# Reshaping a minibinder against a putative cysteine synthase

The target, a putative cysteine synthase from Sinorhizobium fredii: MLHTTVTQLIGQTPVMSIDVPGRNATLVLKIEKNNPGGSMKDRMARSMVIAALQDGRLPPGGTIVESSSGNTGTGLALAALEFGLRFIAVVDHHAAPDKIRMMRALGAEIRYVEGDFREDEVAVVERQRLAAQLGAQLPGALFMNQSDNPANPEGYTGLVDELVAQLPDGIDAFVGCVGTGGSMTGISQRLKRNNPAVRTIAVEPAGSIVFGKPGHPYYQSGTGTPAGDEVGKVLDYGCIDEGVQVTDTQAFETARYIARRKGLLVGGSTGGAIYKALEFIGAGKLTGTVVTTVADGGEKYLGTIFDEEWMAKRRLLDPAIAAQLDGWLFGKARAA

The starting binder, a helical protein of 116 residues: SPEELFRQAWKYLLMGRFEEALKRLEEVVKENPDHPRALYNIALVHFWQGNTEKSIETFERAIEVDPSNVLYWAWLAFLLYRTGRPEEARKVLEEGLQRFPESERLKELLERLKKE

The two are predicted to dock like this:
């Protein structure tokens, strides 16, 4: 297909399988890092912008505002450029410089919140307040508000339609990360509409509050809800069969493992989802076709997850994780 | 039915599956050539696919069918301006503001044209 715009390149991403024959399972990775903005957030960014333009909340040539220095910000910058909009990204001083440079390269305006915030919910709350304020005060502006925007989860229905076509023998489980809840909700609702028996497992960082556990700091970016922030209103708990936590060590060592064993550079949240998917497969809790997403690429984490000194300084290295993963991938299912 | 076709088109629009949305919207217009919502969405899809002249023509038709929707006027003026036709954009905005004198959307677009 010959496309004429970059937003037309969003979606139609490939799948890759990892067979686990000793466990009667296949882990299928939906390669969302192949989207033009580098993540699955391109889908929801396009969906939110299209909805706002179509229903008149956002005028032609208007301004979109969002609190994000990560994948959502990149997706919105791309969408804004393509649809002739201005984009203001509200960030704090903990934002990675390369992520800021990427948004600027796509024409985003950067607005910093005041203060020296930790990577916890305090900075997120102040960013969201400023984004809402700008959306309300600037003429022709709209705060996208991904955490409470129904076009967020709706942006992922196409991902499920692609999966169903790519996996005609069916999908037995989905293991997905939960941040705002947009992708987890959108994917899980659509999968269950197609097959009510599908298992849906939401993965959050240890220290995230999505499933009611005590909050504490964590290094996984683009996923979870930190202490002091609110769980995204778009999250539908009713479509999630189980919520589980994954540590930074488990997530990051798994990302490093997949890079070394499969040549696929995945982000930290993907490492977490793969770890939990393989743990459930290894325990015999999941069989058949188990899907997870490669939400973004490891290329964004070369200075962190894939930097030995960065990992060691934070006590995140654990060589036992690779042995665990080998046991789940290559071991036999336990006899009854 | 035309309402079921429009609902299908809406779902495709949110997914960015514009060819599939157009097919359903064109079926609606085939049955009712003056369906203003279908014309509006066809015009938007043409713009989003880079078919700007078709988009302009379709917004002109949407205004002809339903001149009471300020969004059609705002979109037409924006597209005319974006394609290097600022005098036509200004005329559309001036006519639109006679009809919608309190429209902040139209006022903002007119101010941008004056500052170019």
């Amino acid at each position: 297909m010959l496309h004429t715009t970059v937003t037309q390149l969003i979606g139609q991403t490939p799948v890759m399988s990892i067979d686990v024959p000793g466990r009667n399972a296949t882990l299928v990775l939906k390669i969302e890092k192949n989207n033009p903005g580098g993540s699955m957030k391109d889908r929801m960014a396009r969906s939110m912008v299209i909805a706002a333009l179509q229903d008149g909340r956002l005028p032609p040539g208007g301004t979109i505002v969002e609190s994000s220095s990560g994948n959502t910000g990149t997706g919105l910058a791309l969408a804004a450029l393509e649809f002739g909009l201005r984009f203001i990204a509200v960030v704090d001083h903990h934002a990675a410089p390369d992520k800021i440079r990427m948004m600027r390269a796509l024409g985003a305006e950067i607005r910093y919140v005041e203060g020296d915030f930790r990577e916890d919910e305090v900075a997120v709350v102040e960013r969201q307040r400023l984004a809402a304020q700008l959306g309300a005060q600037l003429p022709g502006a709209l705060f996208m508000n991904q955490s409470d925007n129904p076009a967020n989860p709706e942006g992922y229905t196409g991902l499920v339609d692609e999966l169903v076509a790519q996996l005609p023998d069916g999908i037995d489980a989905f293991v997905g990360c939960v941040g705002t809840g947009g992708s987890m909700t959108g994917i899980s609702q659509r999968l269950k509409r197609n097959n009510p028996a599908v298992r849906t497992i939401a993965v959050e960082p240890a220290g995230s509050i999505v499933f009611g556990k005590p909050g504490h700091p964590y290094y996984q970016s683009g996923t979870g809800t930190p202490a002091g922030d609110e769980v995204g209103k778009v999250l539908d708990y009713g479509c999630i069969d189980e919520g589980v936590q994954v540590t930074d060590t488990q997530a990051f060592e798994t990302a490093r493992y997949i890079a070394r064993r499969k040549g696929l550079l995945v982000g930290g949240s993907t490492g977490g989802a793969i770890y939990k998917a393989l743990e459930f497969i290894g325990a015999g809790k999941l069989t058949g076709t188990v899907v997870t997403t490669v939400a973004d690429g490891g290329e964004k984490y070369l200075g962190t997850i894939f930097d030995e000194e960065w990992m060691a300084k934070r006590r995140l290295l654990d060589p036992a994780i690779a042995a665990q993963l080998d046991g789940w991938l290559f071991g036999k299912a336990r006899a009854a | 039915s035309p309402e079921e076709l429009f609902r299908q088109a809406w779902k495709y629009l949110l997914m960015g599956r514009f060819e599939e949305a157009l097919k359903r919207l064109e079926e609606v217009v085939k049955e009712n050539p003056d369906h203003p919502r279908a014309l509006y969405n066809i015009a938007l899809v043409h713009f989003w696919q880079g078919n700007t002249e078709k988009s302009i023509e379709t917004f002109e038709r949407a205004i002809e069918v339903d001149p009471s929707n300020v969004l059609y006027w705002a979109w037409l003026a924006f597209l005319l301006y974006r394609t290097g036709r600022p005098e036509e954009a200004r005329k559309v905005l001036e006519e639109g503001l006679q009809r919608f004198p309190e429209s902040e959307r139209l006022k903002e677009l007119l101010e941008r044209l004056k500052k170019e």

The target site includes a helix bearing Arg46, Ile50, Leu53 and Gln54, a loop around Pro60, a patch at Phe83 and Gly84, and a helix carrying acidic Glu154 and Asp161. All structures and binding changes here are computed predictions, not observations.

## 1. W10Y+A74G

Binder Trp10 rests against target Gln54, and binder Ala74 against target Pro60. Does W10Y+A74G make the association less stable?

No, the predicted association becomes more stable, and this variant becomes the incumbent, the design we build on. Binder Tyr10 still meets target Gln54, Gly74 only grazes the proline, and binder Lys11 gains a salt bridge to target Glu154. The smaller ring may let the first helix settle better, but neither replacement is tested alone.

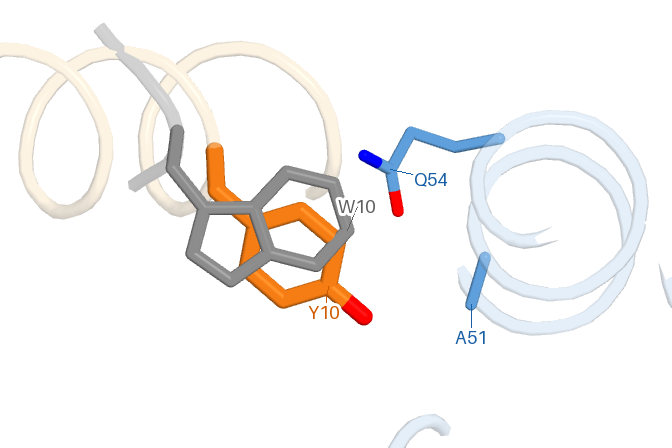
W10Y near target Ala51 and Gln54, with the old side chain gray, the new one orange and target residues blue. Here and below, any dashes link polar atoms that lie close in one sampled model; the text follows the consensus of the predictions, so the two can differ.

## 2. M15L+G74A

Binder Met15 lies against target Thr157 and Gly158, its backbone hydrogen-bonded to target Arg46; binder Gly74 grazes target Pro60. For binding, is M15L+G74A an upgrade or a downgrade?

A slight predicted upgrade, which we keep. Leu15 retains the backbone bond and contacts target Gly155 and Gly158. Ala74 puts a methyl group back against the proline, a plausible but unisolated source of the gain.

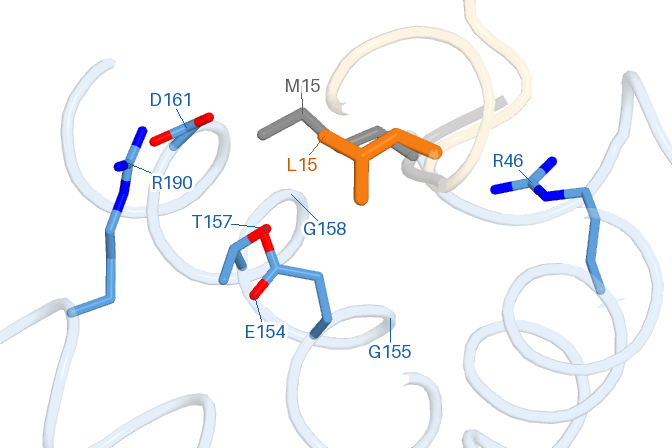
M15L near target Arg46, Gly155, Thr157 and Gly158.

## 3. L15M+R112Q

Binder Leu15 covers target Gly155 and Gly158, while binder Arg112 brushes target Gly61. If we make L15M+R112Q, do we lose affinity?

No, predicted affinity is kept, and the incumbent stays. Met15 returns to target Thr157, and Gln112 finds no lasting partner. The arginine's light touch seems dispensable.

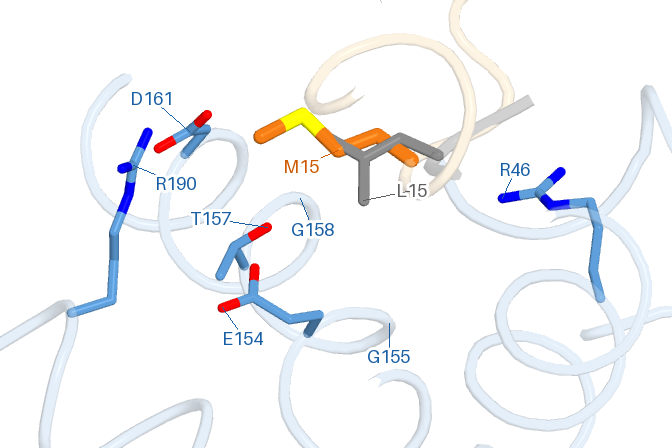
L15M near target Gly155, Thr157 and Gly158.

## 4. L15M+R37Y

Binder Leu15 sits on the same target glycines; binder Arg37 has no regular contact. Can you tell whether L15M+R37Y damages the interface?

Yes, modelled binding likely suffers slightly. Tyr37 hydrogen-bonds to target Gln54, but binder Tyr40 and Asn41 lose their packing against it. The new bond may come at its neighbours' expense.

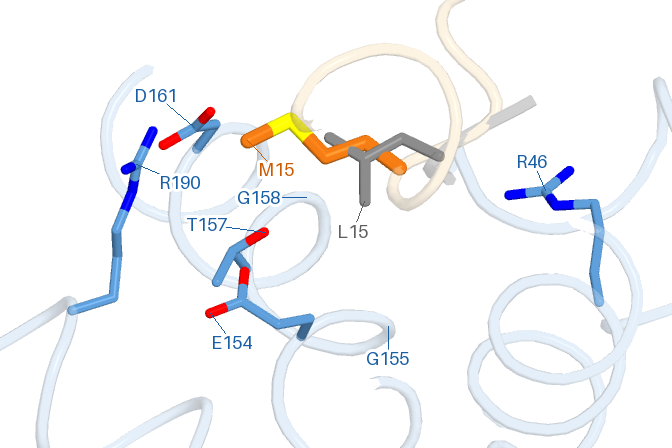
L15M beside target Arg46, Thr157 and Gly158.

## 5. R7E+L15M

In the binder's first helix, Arg7 has no steady partner and Leu15 touches target Gly155 and Gly158. Does R7E+L15M destabilize the association?

No, computed stability is about the same, and we keep the incumbent. Glu7 is equally unengaged, which probably makes the charge reversal harmless. Met15 again reaches target Thr157, with no evident advantage over leucine.

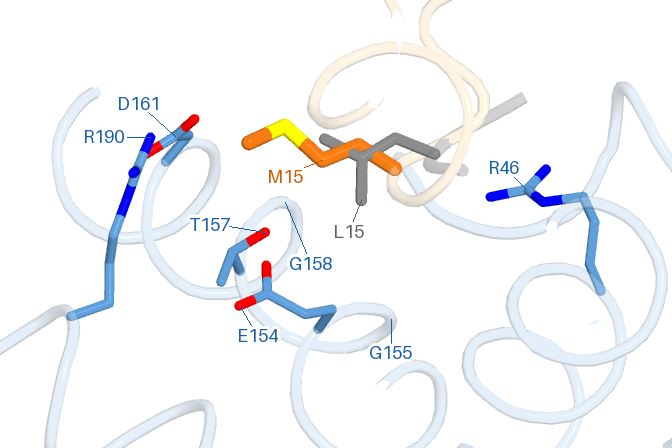
L15M with target Gly155, Thr157 and Asp161.

## 6. R82T

Binder Arg82, in the fifth helix, just reaches target Gly84. Is the R82T variant an upgrade or a downgrade?

Neither; the prediction is a sideways move, and we leave it behind. Thr82 makes no persistent contact, suggesting that the long side chain contributes little here.

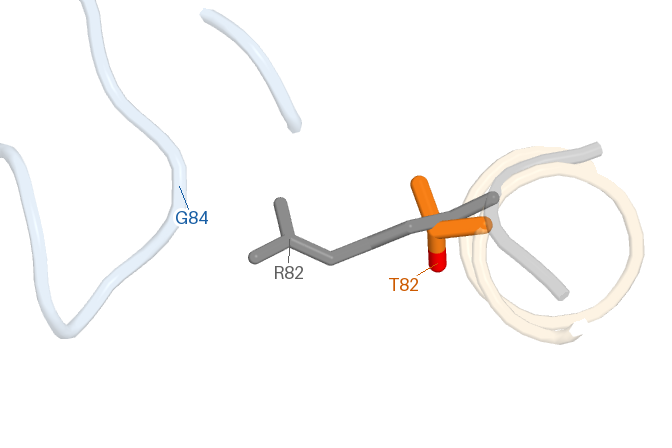
R82T near target Gly84.

## 7. L14I+L15M

Binder Leu14 nestles among target Ser47, Ile50, Ala51 and Glu154, while binder Leu15 covers target Gly155 and Gly158. If we make L14I+L15M, do we lose affinity?

No, we gain a little predicted affinity and a new incumbent. Ile14 keeps only target Ser47 and Glu154, Met15 regains target Thr157, and binder Gln49 adds a backbone hydrogen bond to target Thr4. Isoleucine's branching may alter how the binder seats, though the credit belongs to the pair.

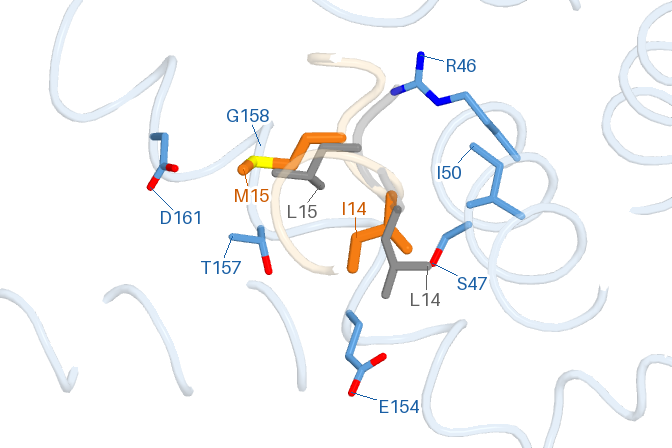
L14I+L15M near target Ser47, Glu154 and Thr157.

## 8. I14L+F47Y

Binder Ile14 contacts target Ser47 and Glu154; binder Phe47 leans on target Phe83. Would you say I14L+F47Y damages the interface?

Yes, predicted binding likely suffers a little. Leu14 adds target Ile50, Ala51 and Ala151, but Tyr47 loses the aromatic contact. Its hydroxyl may suit that nonpolar spot poorly, although the leucine could share the blame.

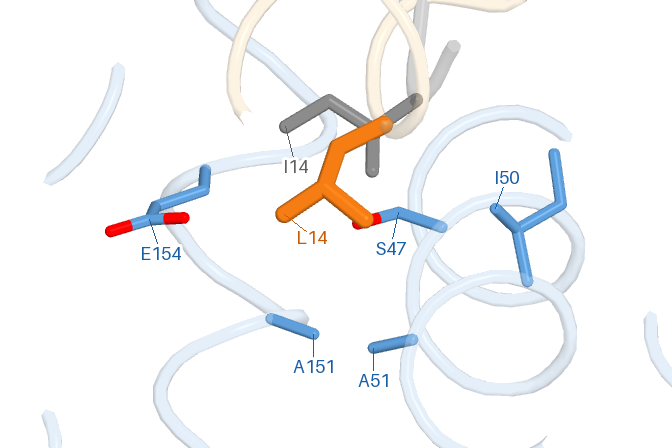
I14L near target Ser47, Ile50 and Glu154.

## 9. I14L+L71F

Binder Ile14 has the same partners, and binder Leu71 skims target Gly56, Pro59 and Pro60. Does I14L+L71F make the association less stable?

Yes, the modelled association weakens. Leu14 again spreads further, and Phe71 presses on target Gly56 and Pro59. These added contacts do not explain the loss.

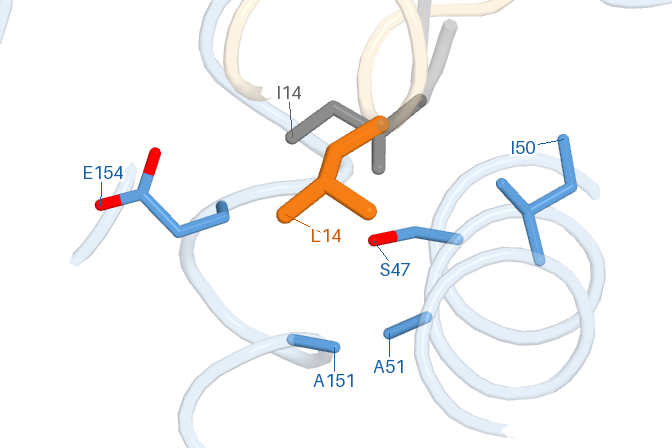
I14L beside target Ala51, Ala151 and Glu154.

## 10. I14L+W75Y

Binder Trp75 spans target Leu53 and Pro60, while binder Ile14 meets target Ser47 and Glu154. Is I14L+W75Y an upgrade or a downgrade?

A downgrade in predicted binding. Leu14 adds target Ile50 and Ala51, but Tyr75 reaches only the proline. Tryptophan's larger ring may be needed to bridge helix and loop, though its replacement is not isolated.

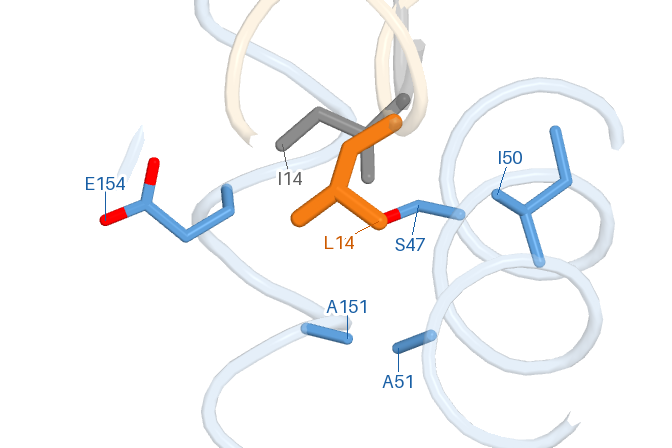
I14L with target Ser47, Ile50 and Ala51.

## 11. M15R+W48F+Y81H

Binder Met15 lies on target Thr157 and Gly158, and binder Trp48 on target Ile50, Leu53 and Phe83; binder Tyr81 has no steady contact. If we make M15R+W48F+Y81H, do we lose affinity?

No, predicted affinity rises, and all three replacements carry forward. Arg15 keeps the backbone bond to target Arg46, hydrogen-bonds to target Thr157 and forms a salt bridge with target Asp161, despite the like charge of target Arg190 nearby. Phe48 preserves the hydrophobic contacts, and His81 stays unengaged. The polar bonds are an appealing explanation, but no variant separates the three.

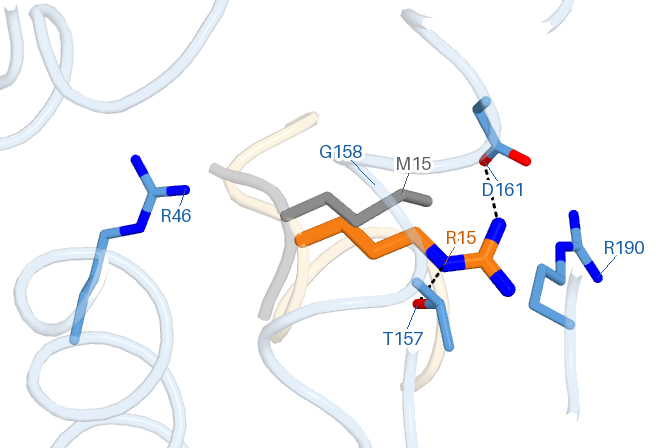
M15R near target Arg46, Thr157, Asp161 and Arg190.

## 12. F78L

Binder Phe78 lies across target Pro60, Gly61 and Gly84. Can you tell whether F78L damages the interface?

Yes, computed binding likely suffers. Leu78 no longer reaches target Gly84, and binder Arg17 loses its salt bridge to target Asp161. Glycines leave backbone exposed, which a flat ring probably covers better than a branched chain.

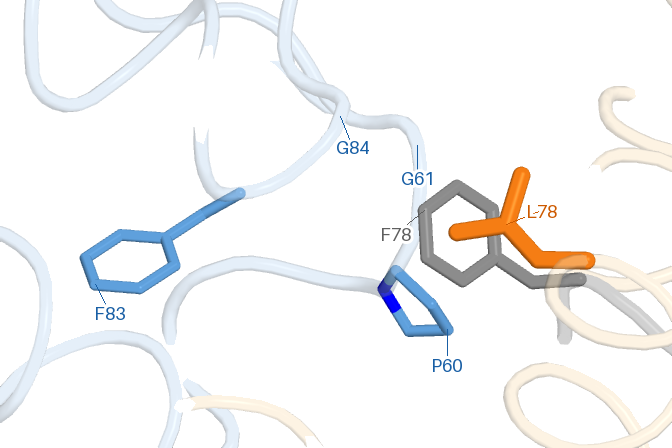
F78L near target Pro60, Gly61 and Gly84.

## 13. I14L+R37E

Binder Ile14 now rests only on target Glu154, and binder Arg37 remains free. Does I14L+R37E destabilize the association?

No, predicted stability is about the same, so the incumbent stands. Glu37 finds no partner. Leu14 broadens its contacts while binder Leu13 leaves target Ile50 and Gln54, perhaps an even trade.

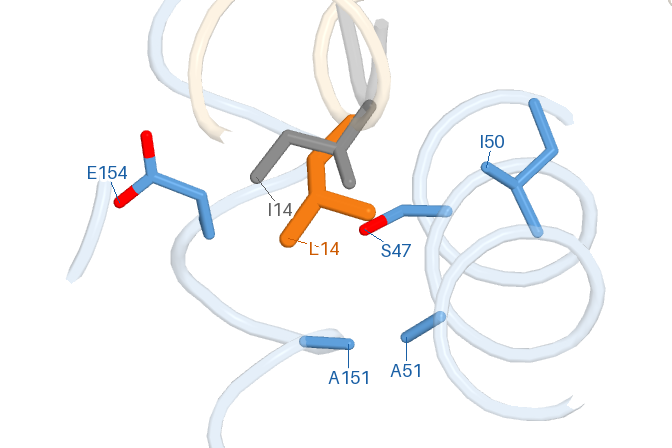
I14L near target Ile50, Ala151 and Glu154.

## 14. K11R+F78W

Binder Lys11 forms a salt bridge with target Glu154; binder Phe78 covers target Pro60, Gly61 and Gly84. Is K11R+F78W an upgrade or a downgrade?

Neither; modelled binding moves sideways, and the incumbent remains. Trp78 covers the same residues. Arg11 loses the salt bridge, which may therefore be worth little.

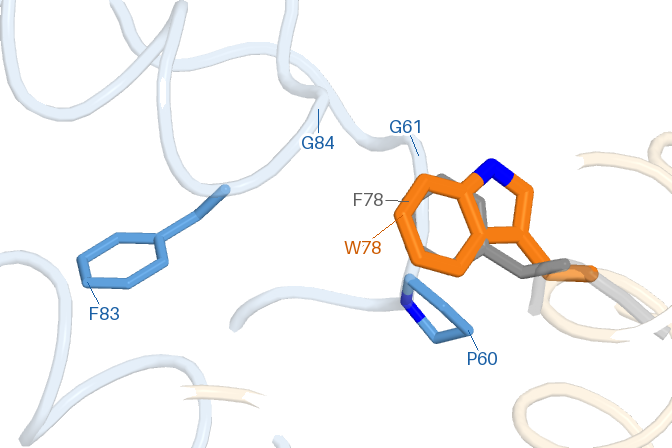
F78W near target Pro60, Gly61 and Gly84.

## 15. F78W

Binder Phe78 starts on that same patch. If we make F78W alone, do we lose affinity?

No, predicted affinity holds, without displacing the incumbent. Trp78 reaches target Pro60, Gly61 and Gly84, supporting the idea that either aromatic ring supplies what leucine lacks.

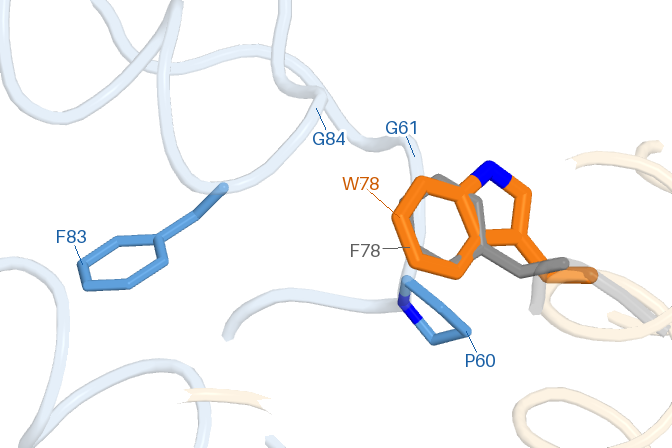
F78W beside target Pro60, Phe83 and Gly84.

## What does this target want?

The best design is variant 11, carrying W10Y+L14I+M15R+W48F+Y81H, and it is predicted to bind far better than the start.

Its sequence: SPEELFRQAYKYLIRGRFEEALKRLEEVVKENPDHPRALYNIALVHFFQGNTEKSIETFERAIEVDPSNVLYWAWLAFLLHRTGRPEEARKVLEEGLQRFPESERLKELLERLKKE

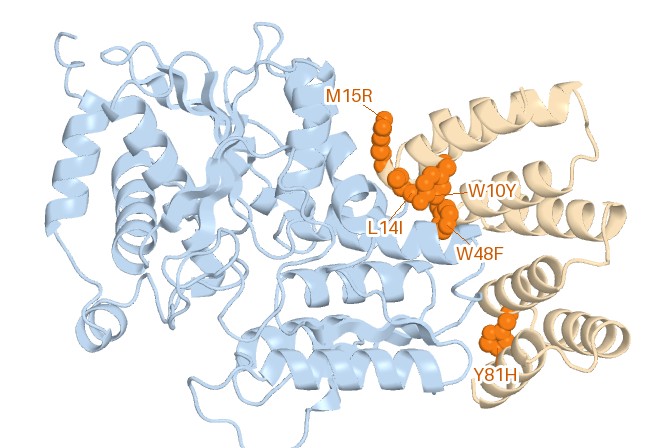
The final complex, with the target pale blue, the binder pale orange and side chains that differ from the start as orange spheres.

The predictions favor an aromatic binder face: Phe47 and Phe48 against target Phe83, Trp75 across target Leu53 and Pro60, and phenylalanine or tryptophan at 78 over the target's loop glycines. Binder Tyr40 and Asn41, never varied, provide hydrogen bonds around target Gln54.

On the binder's first helix, they favor tyrosine at 10, isoleucine at 14 (leucine is sometimes tolerated), and arginine at 15 facing target Thr157 and Asp161, though each arrives with other replacements. Binder positions 7, 82 and 112 appear forgiving.

They argue against leucine at binder position 78 and, less certainly, tyrosine at 37, 47 or 75 and phenylalanine at 71. Extra contacts alone do not ensure better predicted binding.